# Reading a minibinder interface on LiaR

An arginine sits just past the end of an exposed strand in LiaR, a transcriptional regulatory protein from Pseudomonadota. It offers a positive charge at a site otherwise rich in hydrophobic side chains.

The target sequence: MSDAPAPDIVIALEIDDPVLADRLATLLGGVAGLRLAVPGEQATAAIVARSKEAGAGGDFELTPRELDVLALLAEGASNKMIAQRLGISVHTAKFHVGSLLDKLDATGRTDAVAHAARRGVINL

The starting 84-residue minibinder: MSSEEILKELKEKAEKAIESGKEQELVVDDKVKIFIDYYKGEITIIAQMPKGLDIRLIMSVKELREIIKKIAKLILAVYEFENQ

Predicted starting complex, target first:
Amino acid sequence: MSDAPAPDIVIALEIDDPVLADRLATLLGGVAGLRLAVPGEQATAAIVARSKEAGAGGDFELTPRELDVLALLAEGASNKMIAQRLGISVHTAKFHVGSLLDKLDATGRTDAVAHAARRGVINL
Amino acid sequence: MSSEEILKELKEKAEKAIESGKEQELVVDDKVKIFIDYYKGEITIIAQMPKGLDIRLIMSVKELREIIKKIAKLILAVYEFENQ
């Protein structure tokens, strides 16, 4: 079928342990419909070790959820308050905050807004 | 746990997330916890594996419909990887 079937799920591995990462890469390479992202490619999916902070910080576009999270961070909201205001779990809020910080290359919540303004994502 | 079981739960909860606008949570075989959120045309899925791997996915509703079977396969594959 040479005409564009539905694309594979593109997967980024965000795993520090190179042995674990290699074993996962081998597994995923053997599953039809799944493939690893090439460097610089935006992935639909990521696999992350839970004890590690998420994201291999890239300058990819912020999602609609990440933009709303950023606005709440600018107001000084905690993860719990973000979850409450957006109607999501604290687990999901924490994930978006981590993803947002990685995308903005910010070291913490305090400087994320300044980084976003510097990149032209928001206005202060 | 099977791909079909995961797929059935994913479809049910994704539809409810879209209809209600409220994040849905499900647990498969008391081992894999999954959060599904819908916001402004985008679906976020976070699957927490029992031994510390997480899967995160972000896609449009259109993409979800195209790849939901593959998502179930991915979740199962990573779960089985952890238990080998």

The structures and effects described here are model predictions, untested by experiment.

The binder's fourth strand pairs with the target strand that runs up to that arginine, R50, while its second helix covers a hydrophobic patch including target I9 and I11. Each mutant is compared with the parent, the best design so far. All edits are in the binder, and they come in groups, so individual effects can only be inferred.

## E to K at position 23, Y to I at position 39, L to Q at position 53

Binder E23 hydrogen-bonds to target S89 and T92, Y39 to target D68, and L53 rests on target A49. What follows when all three change?

The result is a predicted loss. The binder docks differently, K23 and I39 find no stable partner, and Q53 only grazes the target. A polar amide may suit the nonpolar surroundings of position 53 poorly.

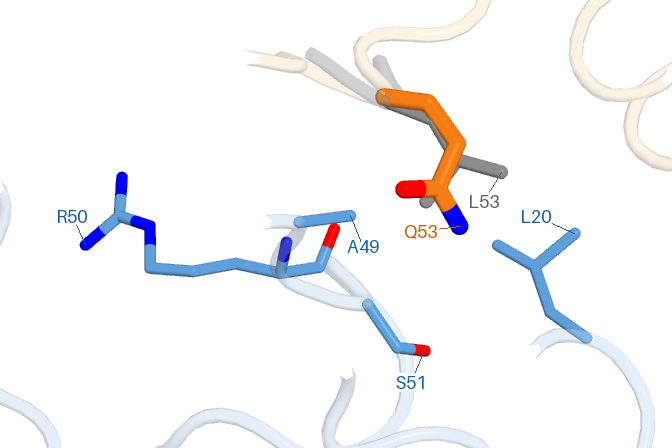
L to Q at position 53 near target L20, A49 and R50, with the old binder overlaid on the new pose, the old side chain gray, the new orange and the target blue. Here and below, any dashes link polar atoms that lie close in one sampled model; only those that persist from model to model count as bonds in the text.

## E to D at position 15, T to I at position 44, K to N at position 70

Binder E15 has no lasting contact, T44 meets target F95 and H96, and K70 bonds to target P7's backbone while touching I9 and G33. How does this mutant fare?

It brings a predicted gain and becomes the parent. The edited positions keep their partners, and binder Q48 reaches target R50 and H91. Isoleucine may suit the aromatic rings better, or compact asparagine may hold its bond with less loss of freedom.

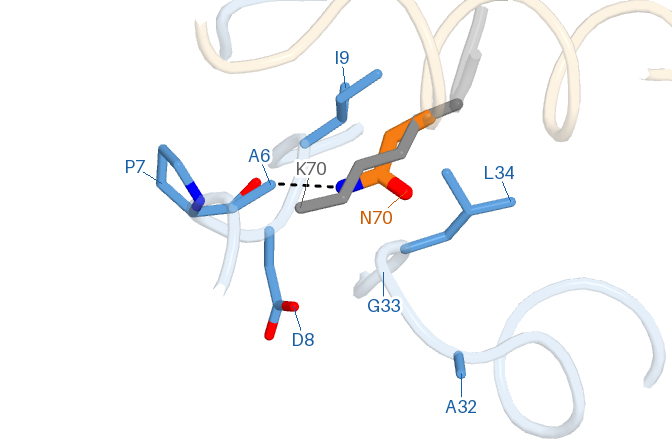
K to N at position 70 beside target P7, I9 and G33.

## I to V at position 46, R to M at position 56, L to V at position 74

Binder I46 lies against target H91, T92 and F95, R56 pairs with target A46, and L74 covers target I11 and L34. Can smaller side chains serve?

A large loss is predicted. The binder shifts, M56 pairs with target V48 instead, V46 hardly reaches F95, and V74 moves to target L28. Altered packing may have pulled the strand out of register.

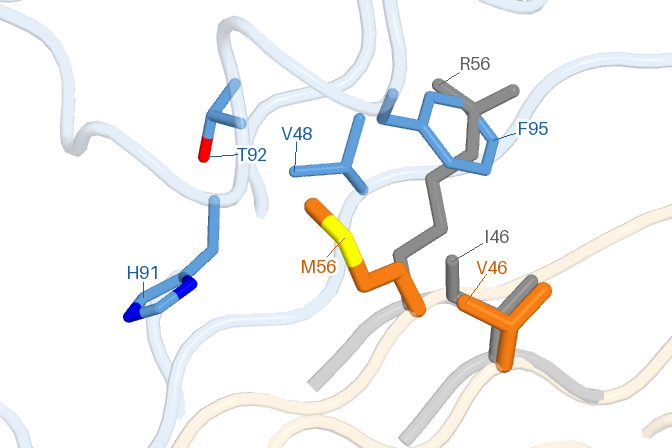
R to M at position 56 and I to V at position 46 near target V48 and F95, with the old binder overlaid.

## Y to V at position 38, L to F at position 53, I to V at position 67

Binder Y38 skims target R65, L53 touches target I47, and I67 sits on target P7 and I9. Does redistributing bulk matter?

The mutant is predicted to be harmless but no better, so the parent stays. F53 also reaches target I15, L20 and A49, and V67 keeps its partners. Contacts lost elsewhere may offset the extra packing.

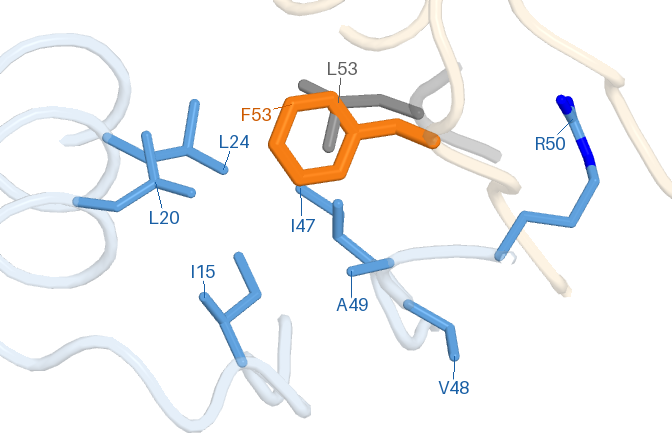
L to F at position 53 among target I15, L20, I47 and A49.

## I to Y at position 55, K to V at position 73, L to I at position 74

Binder I55 grazes target A46 and I47, K73 bonds to target A32's backbone, and L74 covers target I11 and L34. What do a ring and two branched residues do?

They are predicted to be harmful. The helix slides, putting V73 on target L27 and I74 on target L24, L28 and I47, while Y55 meets target L20 and A49. These contacts apparently fail to replace the original fit.

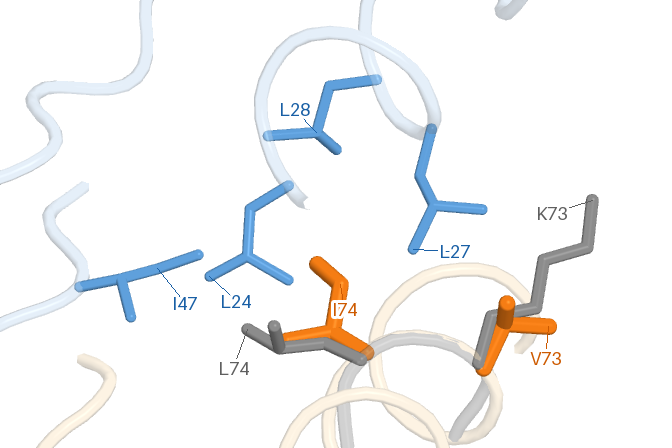
L to I at position 74 and K to V at position 73 near target L24, L27 and L28, with the old binder overlaid.

## E to I at position 23, E to V at position 66, I to N at position 67

Binder E23 bonds to target S89 and T92, while E66 and I67 touch target P7. What if polar and nonpolar residues trade roles?

No real change is predicted. The pose shifts and I23 loses steady contact, suggesting those bonds are dispensable. V66 meets target A6, and N67 still touches target I9.

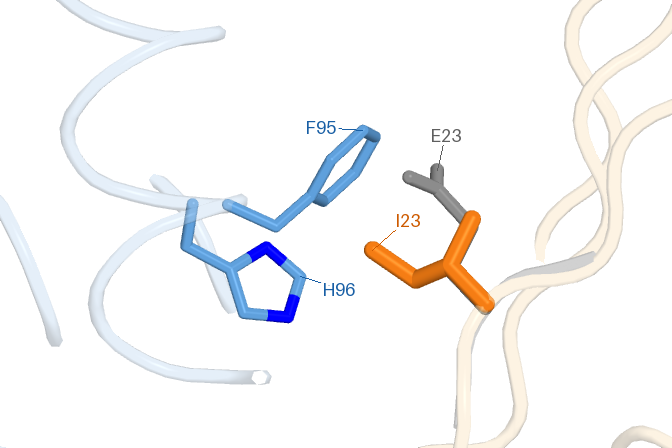
E to I at position 23 with target F95 and H96 and the old binder overlaid.

## R to Q at position 56, A to D at position 77, F to Q at position 81

Binder R56 leans on target V48 and F95, A77 brushes target L27, and F81 spreads over target L20, R23, L24 and L27. How do these polar replacements fare?

This is a predicted loss. Q56 gives up V48, Q81 gives up L20, and binder N70 and K73 lose their bonds to the target backbone. D77 presses a charge against L27, which is probably costly.

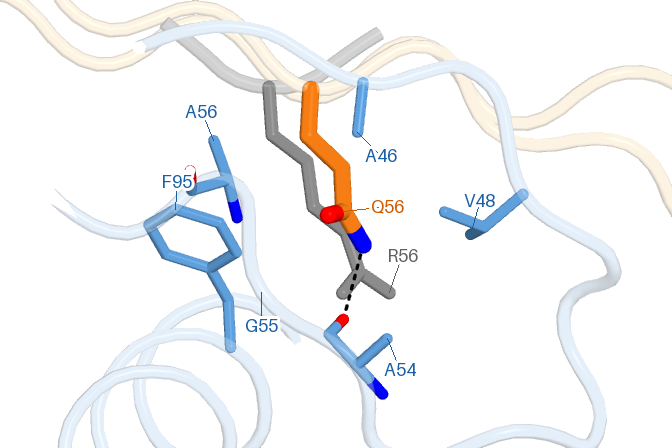
R to Q at position 56 beside target A46, V48 and F95.

## E to D at position 42, D to T at position 54, I to V at position 67

Binder E42 touches target T63, D54 forms a salt bridge with target R50, and I67 meets target P7 and I9. What does trimming and neutralizing do here?

It is predicted to be harmless, without displacing the parent. T54 loses the salt bridge but keeps the backbone bond to target V48, which may matter more.

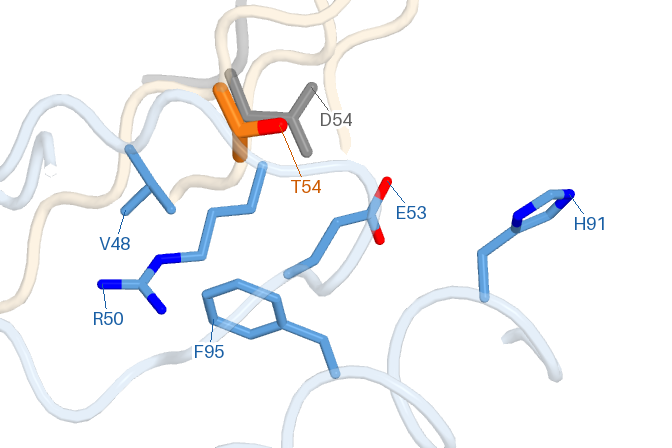
D to T at position 54 near target V48 and R50.

## I to N at position 46, L to H at position 53, E to Y at position 66

Binder I46 contacts target H91, T92 and F95, L53 touches target I47, and E66 meets target P7. Can an amide and two rings take over?

The prediction is a heavy loss. N46 and H53 make only glancing contact, and Y66 has no stable partner. Polar groups may be poorly compensated on these largely nonpolar surfaces.

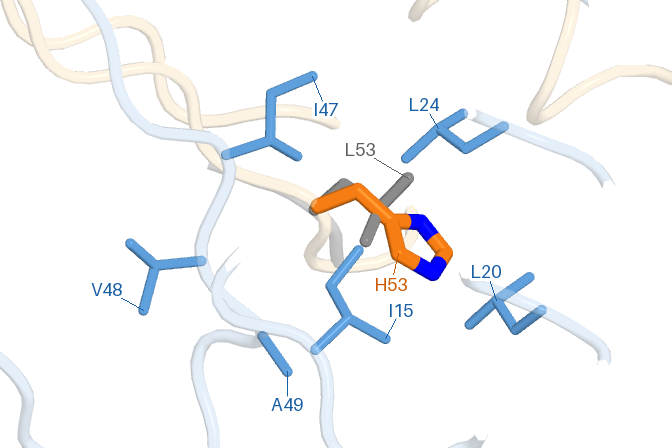
L to H at position 53 near target I15, L20 and I47.

## L to I at position 53, N to D at position 70, K to R at position 73

Binder L53, N70 and K73 hydrogen-bond to target R50, P7 and A32, respectively. Are close chemical relatives interchangeable?

Here they are predicted to be harmful. Those bonds disappear, and I53 turns to target L24. Aspartate lacks asparagine's side-chain donor, which could explain the lost bond to P7's backbone.

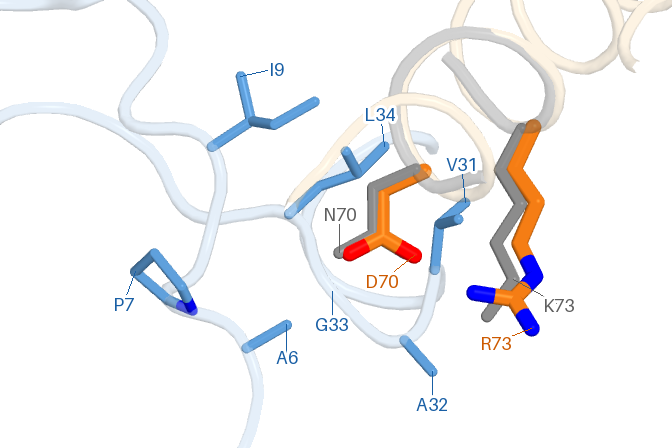
N to D at position 70 and K to R at position 73 near target P7 and A32.

## I to Y at position 55, E to S at position 66, L to H at position 74

Binder I55 skims target A46 and I47, E66 touches target P7, and L74 covers target I11 and L34. Is there room for these polar residues?

A large predicted loss follows, with no reliable docking. Contacts therefore cannot explain it, though histidine seems ill suited to that hydrophobic patch.

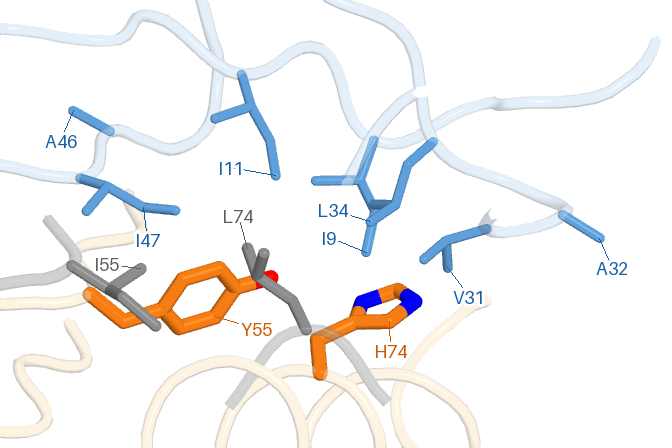
L to H at position 74 and I to Y at position 55 near target I11, L34 and I47.

## I to F at position 55, I to Y at position 71, L to M at position 74

Binder I55 lies near target I47, I71 on target I9, and L74 on target I11 and L34. What about larger, mostly hydrophobic replacements?

They are predicted to be very harmful, and the binder's placement becomes uncertain. Two new rings might crowd the junction of its strand and helix.

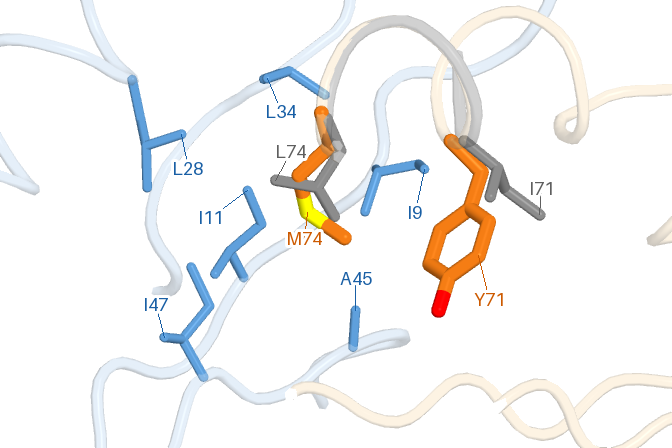
L to M at position 74 and I to Y at position 71 near target I9, I11 and L34.

## I to T at position 46, D to L at position 54, L to S at position 57

Binder I46 touches target F95 and its neighbors, D54 bridges to target R50, and L57 meets target I9 and A45. How much rests on these side chains?

The predicted effect is neutral. T46 hardly touches F95, S57 retains only A45, and L54 keeps just its backbone bond. Binder L74 gains target I9 and I47, perhaps compensating. Evidently isoleucine at 46 is not indispensable.

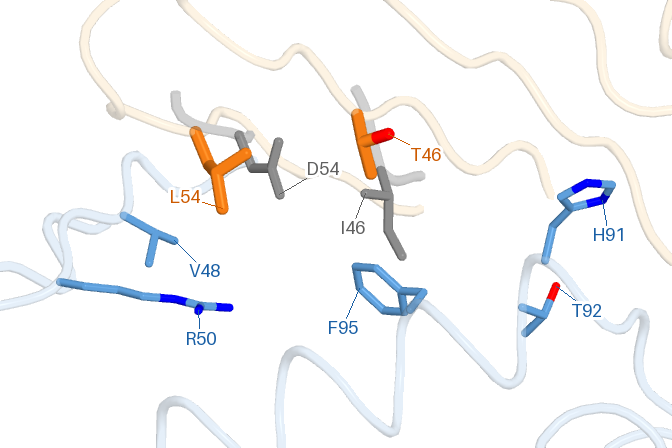
D to L at position 54 and I to T at position 46 near target R50 and F95.

## Y to L at position 39, R to I at position 56, F to A at position 81

Binder Y39 bonds to target D68, R56 rests on target V48 and F95, and F81 covers target L20, R23, L24 and L27. What happens when all three shrink?

The edits are predicted to be harmless, and the parent stands. L39 leaves D68, I56 keeps F95 and its backbone pairing, and A81 still meets R23 and L24. Binder L53 picks up L20 and L24, possibly standing in for the missing ring.

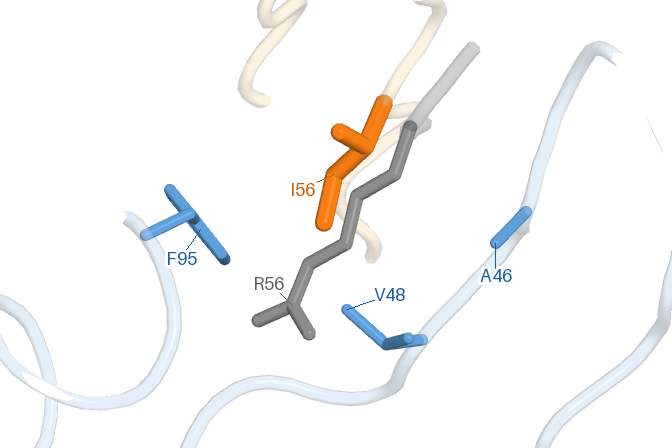
R to I at position 56 beside target A46, V48 and F95.

## F to D at position 35, L to M at position 57, I to M at position 71

Binder F35 lies on target S89 and H91, while L57 and I71 share target I9. What do an acid and two methionines change?

Little, by prediction. D35 hydrogen-bonds to S89, M57 keeps target A45, and M71 only brushes I9. The new bond may balance the lighter packing.

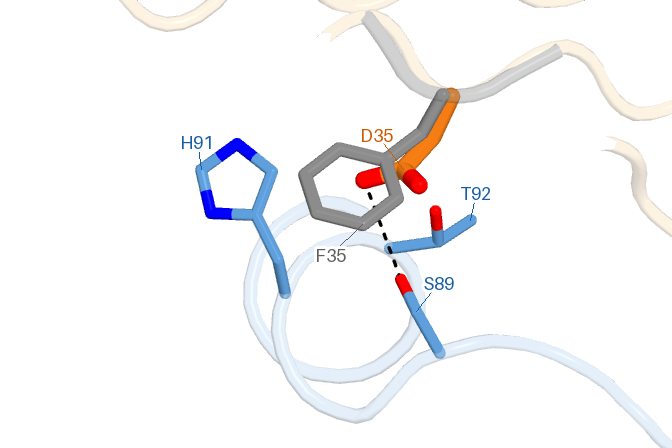
F to D at position 35 near target S89, H91 and T92.

## K to W at position 40, R to I at position 56, L to I at position 74

Binder K40 touches target P64, R56 target V48 and F95, and L74 target I11 and L34. Does more hydrophobic character help?

The mutant shows a predicted loss. W40 settles on target G76, S78 and R109 as the pose shifts, and I74 keeps its partners. Since I56 appeared in a neutral mutant, suspicion leans toward the other edits.

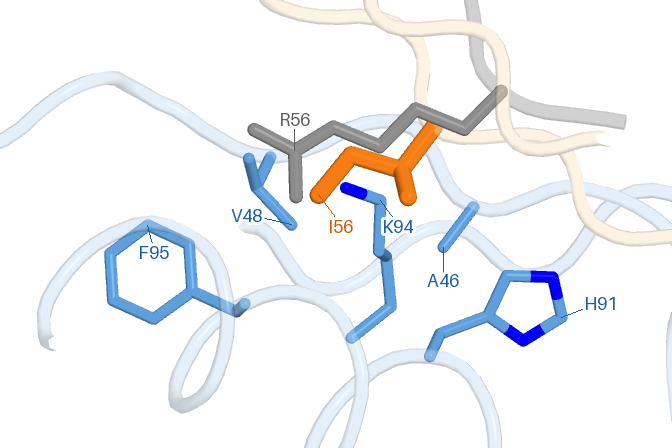
R to I at position 56 with target A46, V48, K94 and F95.

## Y to E at position 39, D to E at position 54, L to M at position 57

Binder Y39 meets target P64, R65 and D68, D54 bridges to target R50, and L57 touches target I9 and A45. How do these longer or more acidic residues fare?

They are predicted to be helpful, making this mutant the parent. The pose shifts, E39 loses steady contact, and binder E23 releases target S89. E54 keeps the salt bridge and adds packing on target V48, a plausible contribution from its extra carbon. M57 stays on A45.

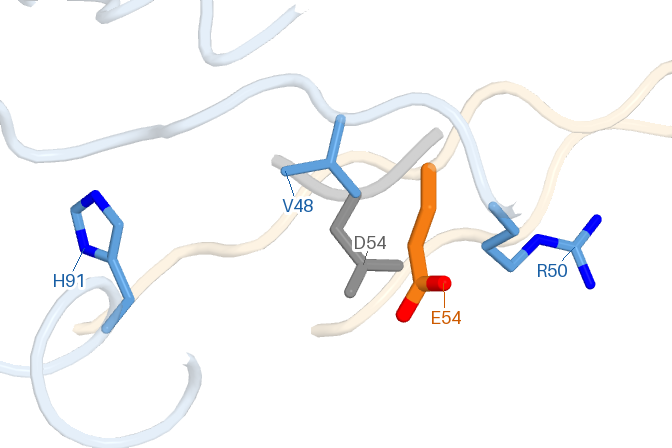
D to E at position 54 beside target V48 and R50.

## E to W at position 54, I to Y at position 67, A to W at position 77

Binder E54 engages target V48 and R50, I67 touches target P7 and I9, and A77 skims target L27 and V31. What do three large rings bring?

They bring a predicted loss. W77 spreads over target L24, L27, L28 and V31, and Y67 adds target T44. However, the pose shifts and R50 loses both its salt bridge and its backbone bond to binder G52, which probably outweighs the packing.

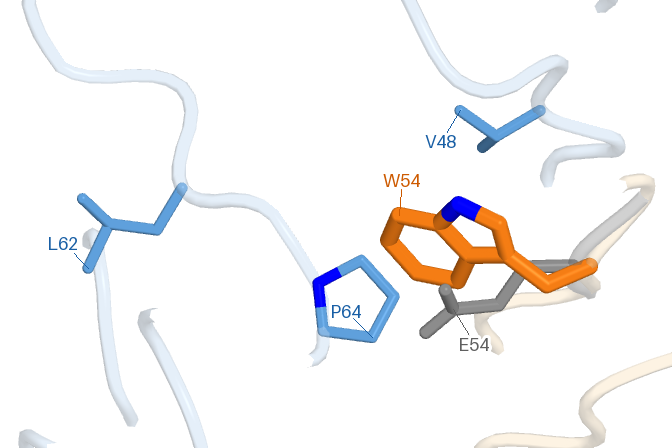
E to W at position 54 near target V48, L62 and P64, with the old binder overlaid.

## L to M at position 74, A to T at position 77, Q to E at position 84

Binder L74 covers target I11 and L34, A77 grazes target L27, and Q84 brushes target R23. How does the interface take these modest changes?

They are predicted to be harmful. Yet M74 adds target I9 and A45, T77 meets L27, and E84 forms a salt bridge with R23. The contacts do not account for the loss.

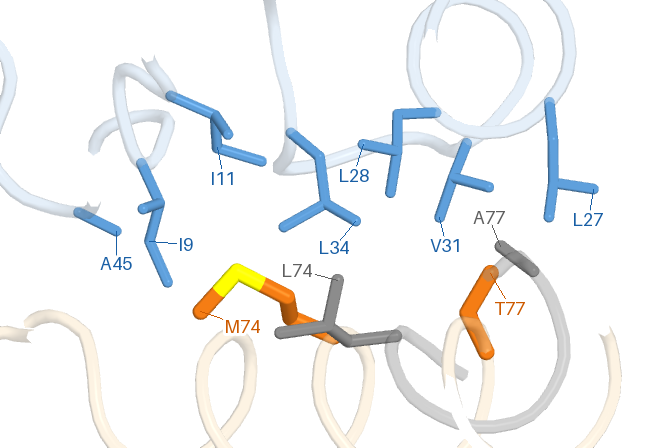
L to M at position 74 and A to T at position 77 near target I11, L27 and L34.

## What LiaR wants from a binder

The best design carries D15, E39, I44, E54, M57 and N70. It is a large predicted gain over the start, with a confidently modelled interface.

Its sequence: MSSEEILKELKEKADKAIESGKEQELVVDDKVKIFIDYEKGEIIIIAQMPKGLEIRMIMSVKELREIIKNIAKLILAVYEFENQ

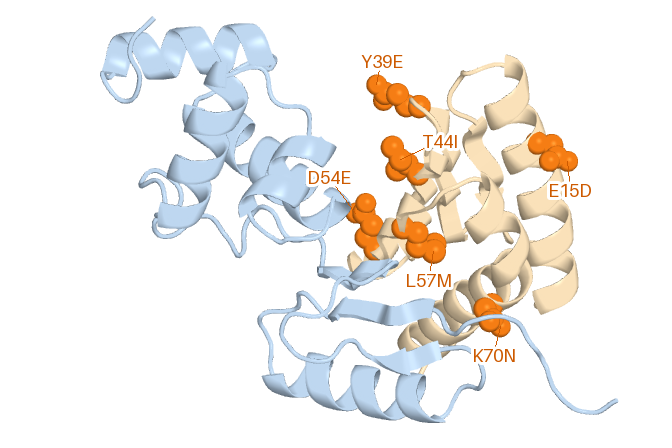
The whole final complex, with the target pale blue, the binder pale orange and side chains that differ from the start as orange spheres.

The predictions favor a paired strand, with binder G52, E54, R56 and I58 bonding to the backbones of target R50, V48, A46 and T44. Glutamate at 54 offers both packing and a salt bridge, though neutral threonine and leucine are tolerated. Position 53 does best with leucine or phenylalanine.

On the binder's helix, they favor hydrogen-bond donors N70 and K73 for the backbones of target P7 and A32, isoleucines at 67 and 71 over target I9, and leucine at 74 against target I11 and L34. Every mutant changing L74 or enlarging A77 is a predicted loss, although other edits always accompany these. F81 covers the target helix around L24 but can be spared, as can the original contacts of E23 and Y39.

The predictions discourage polar residues at 53, aromatic rings at 55, and bulk that displaces the strand. Additional contacts alone are no assurance of a better design.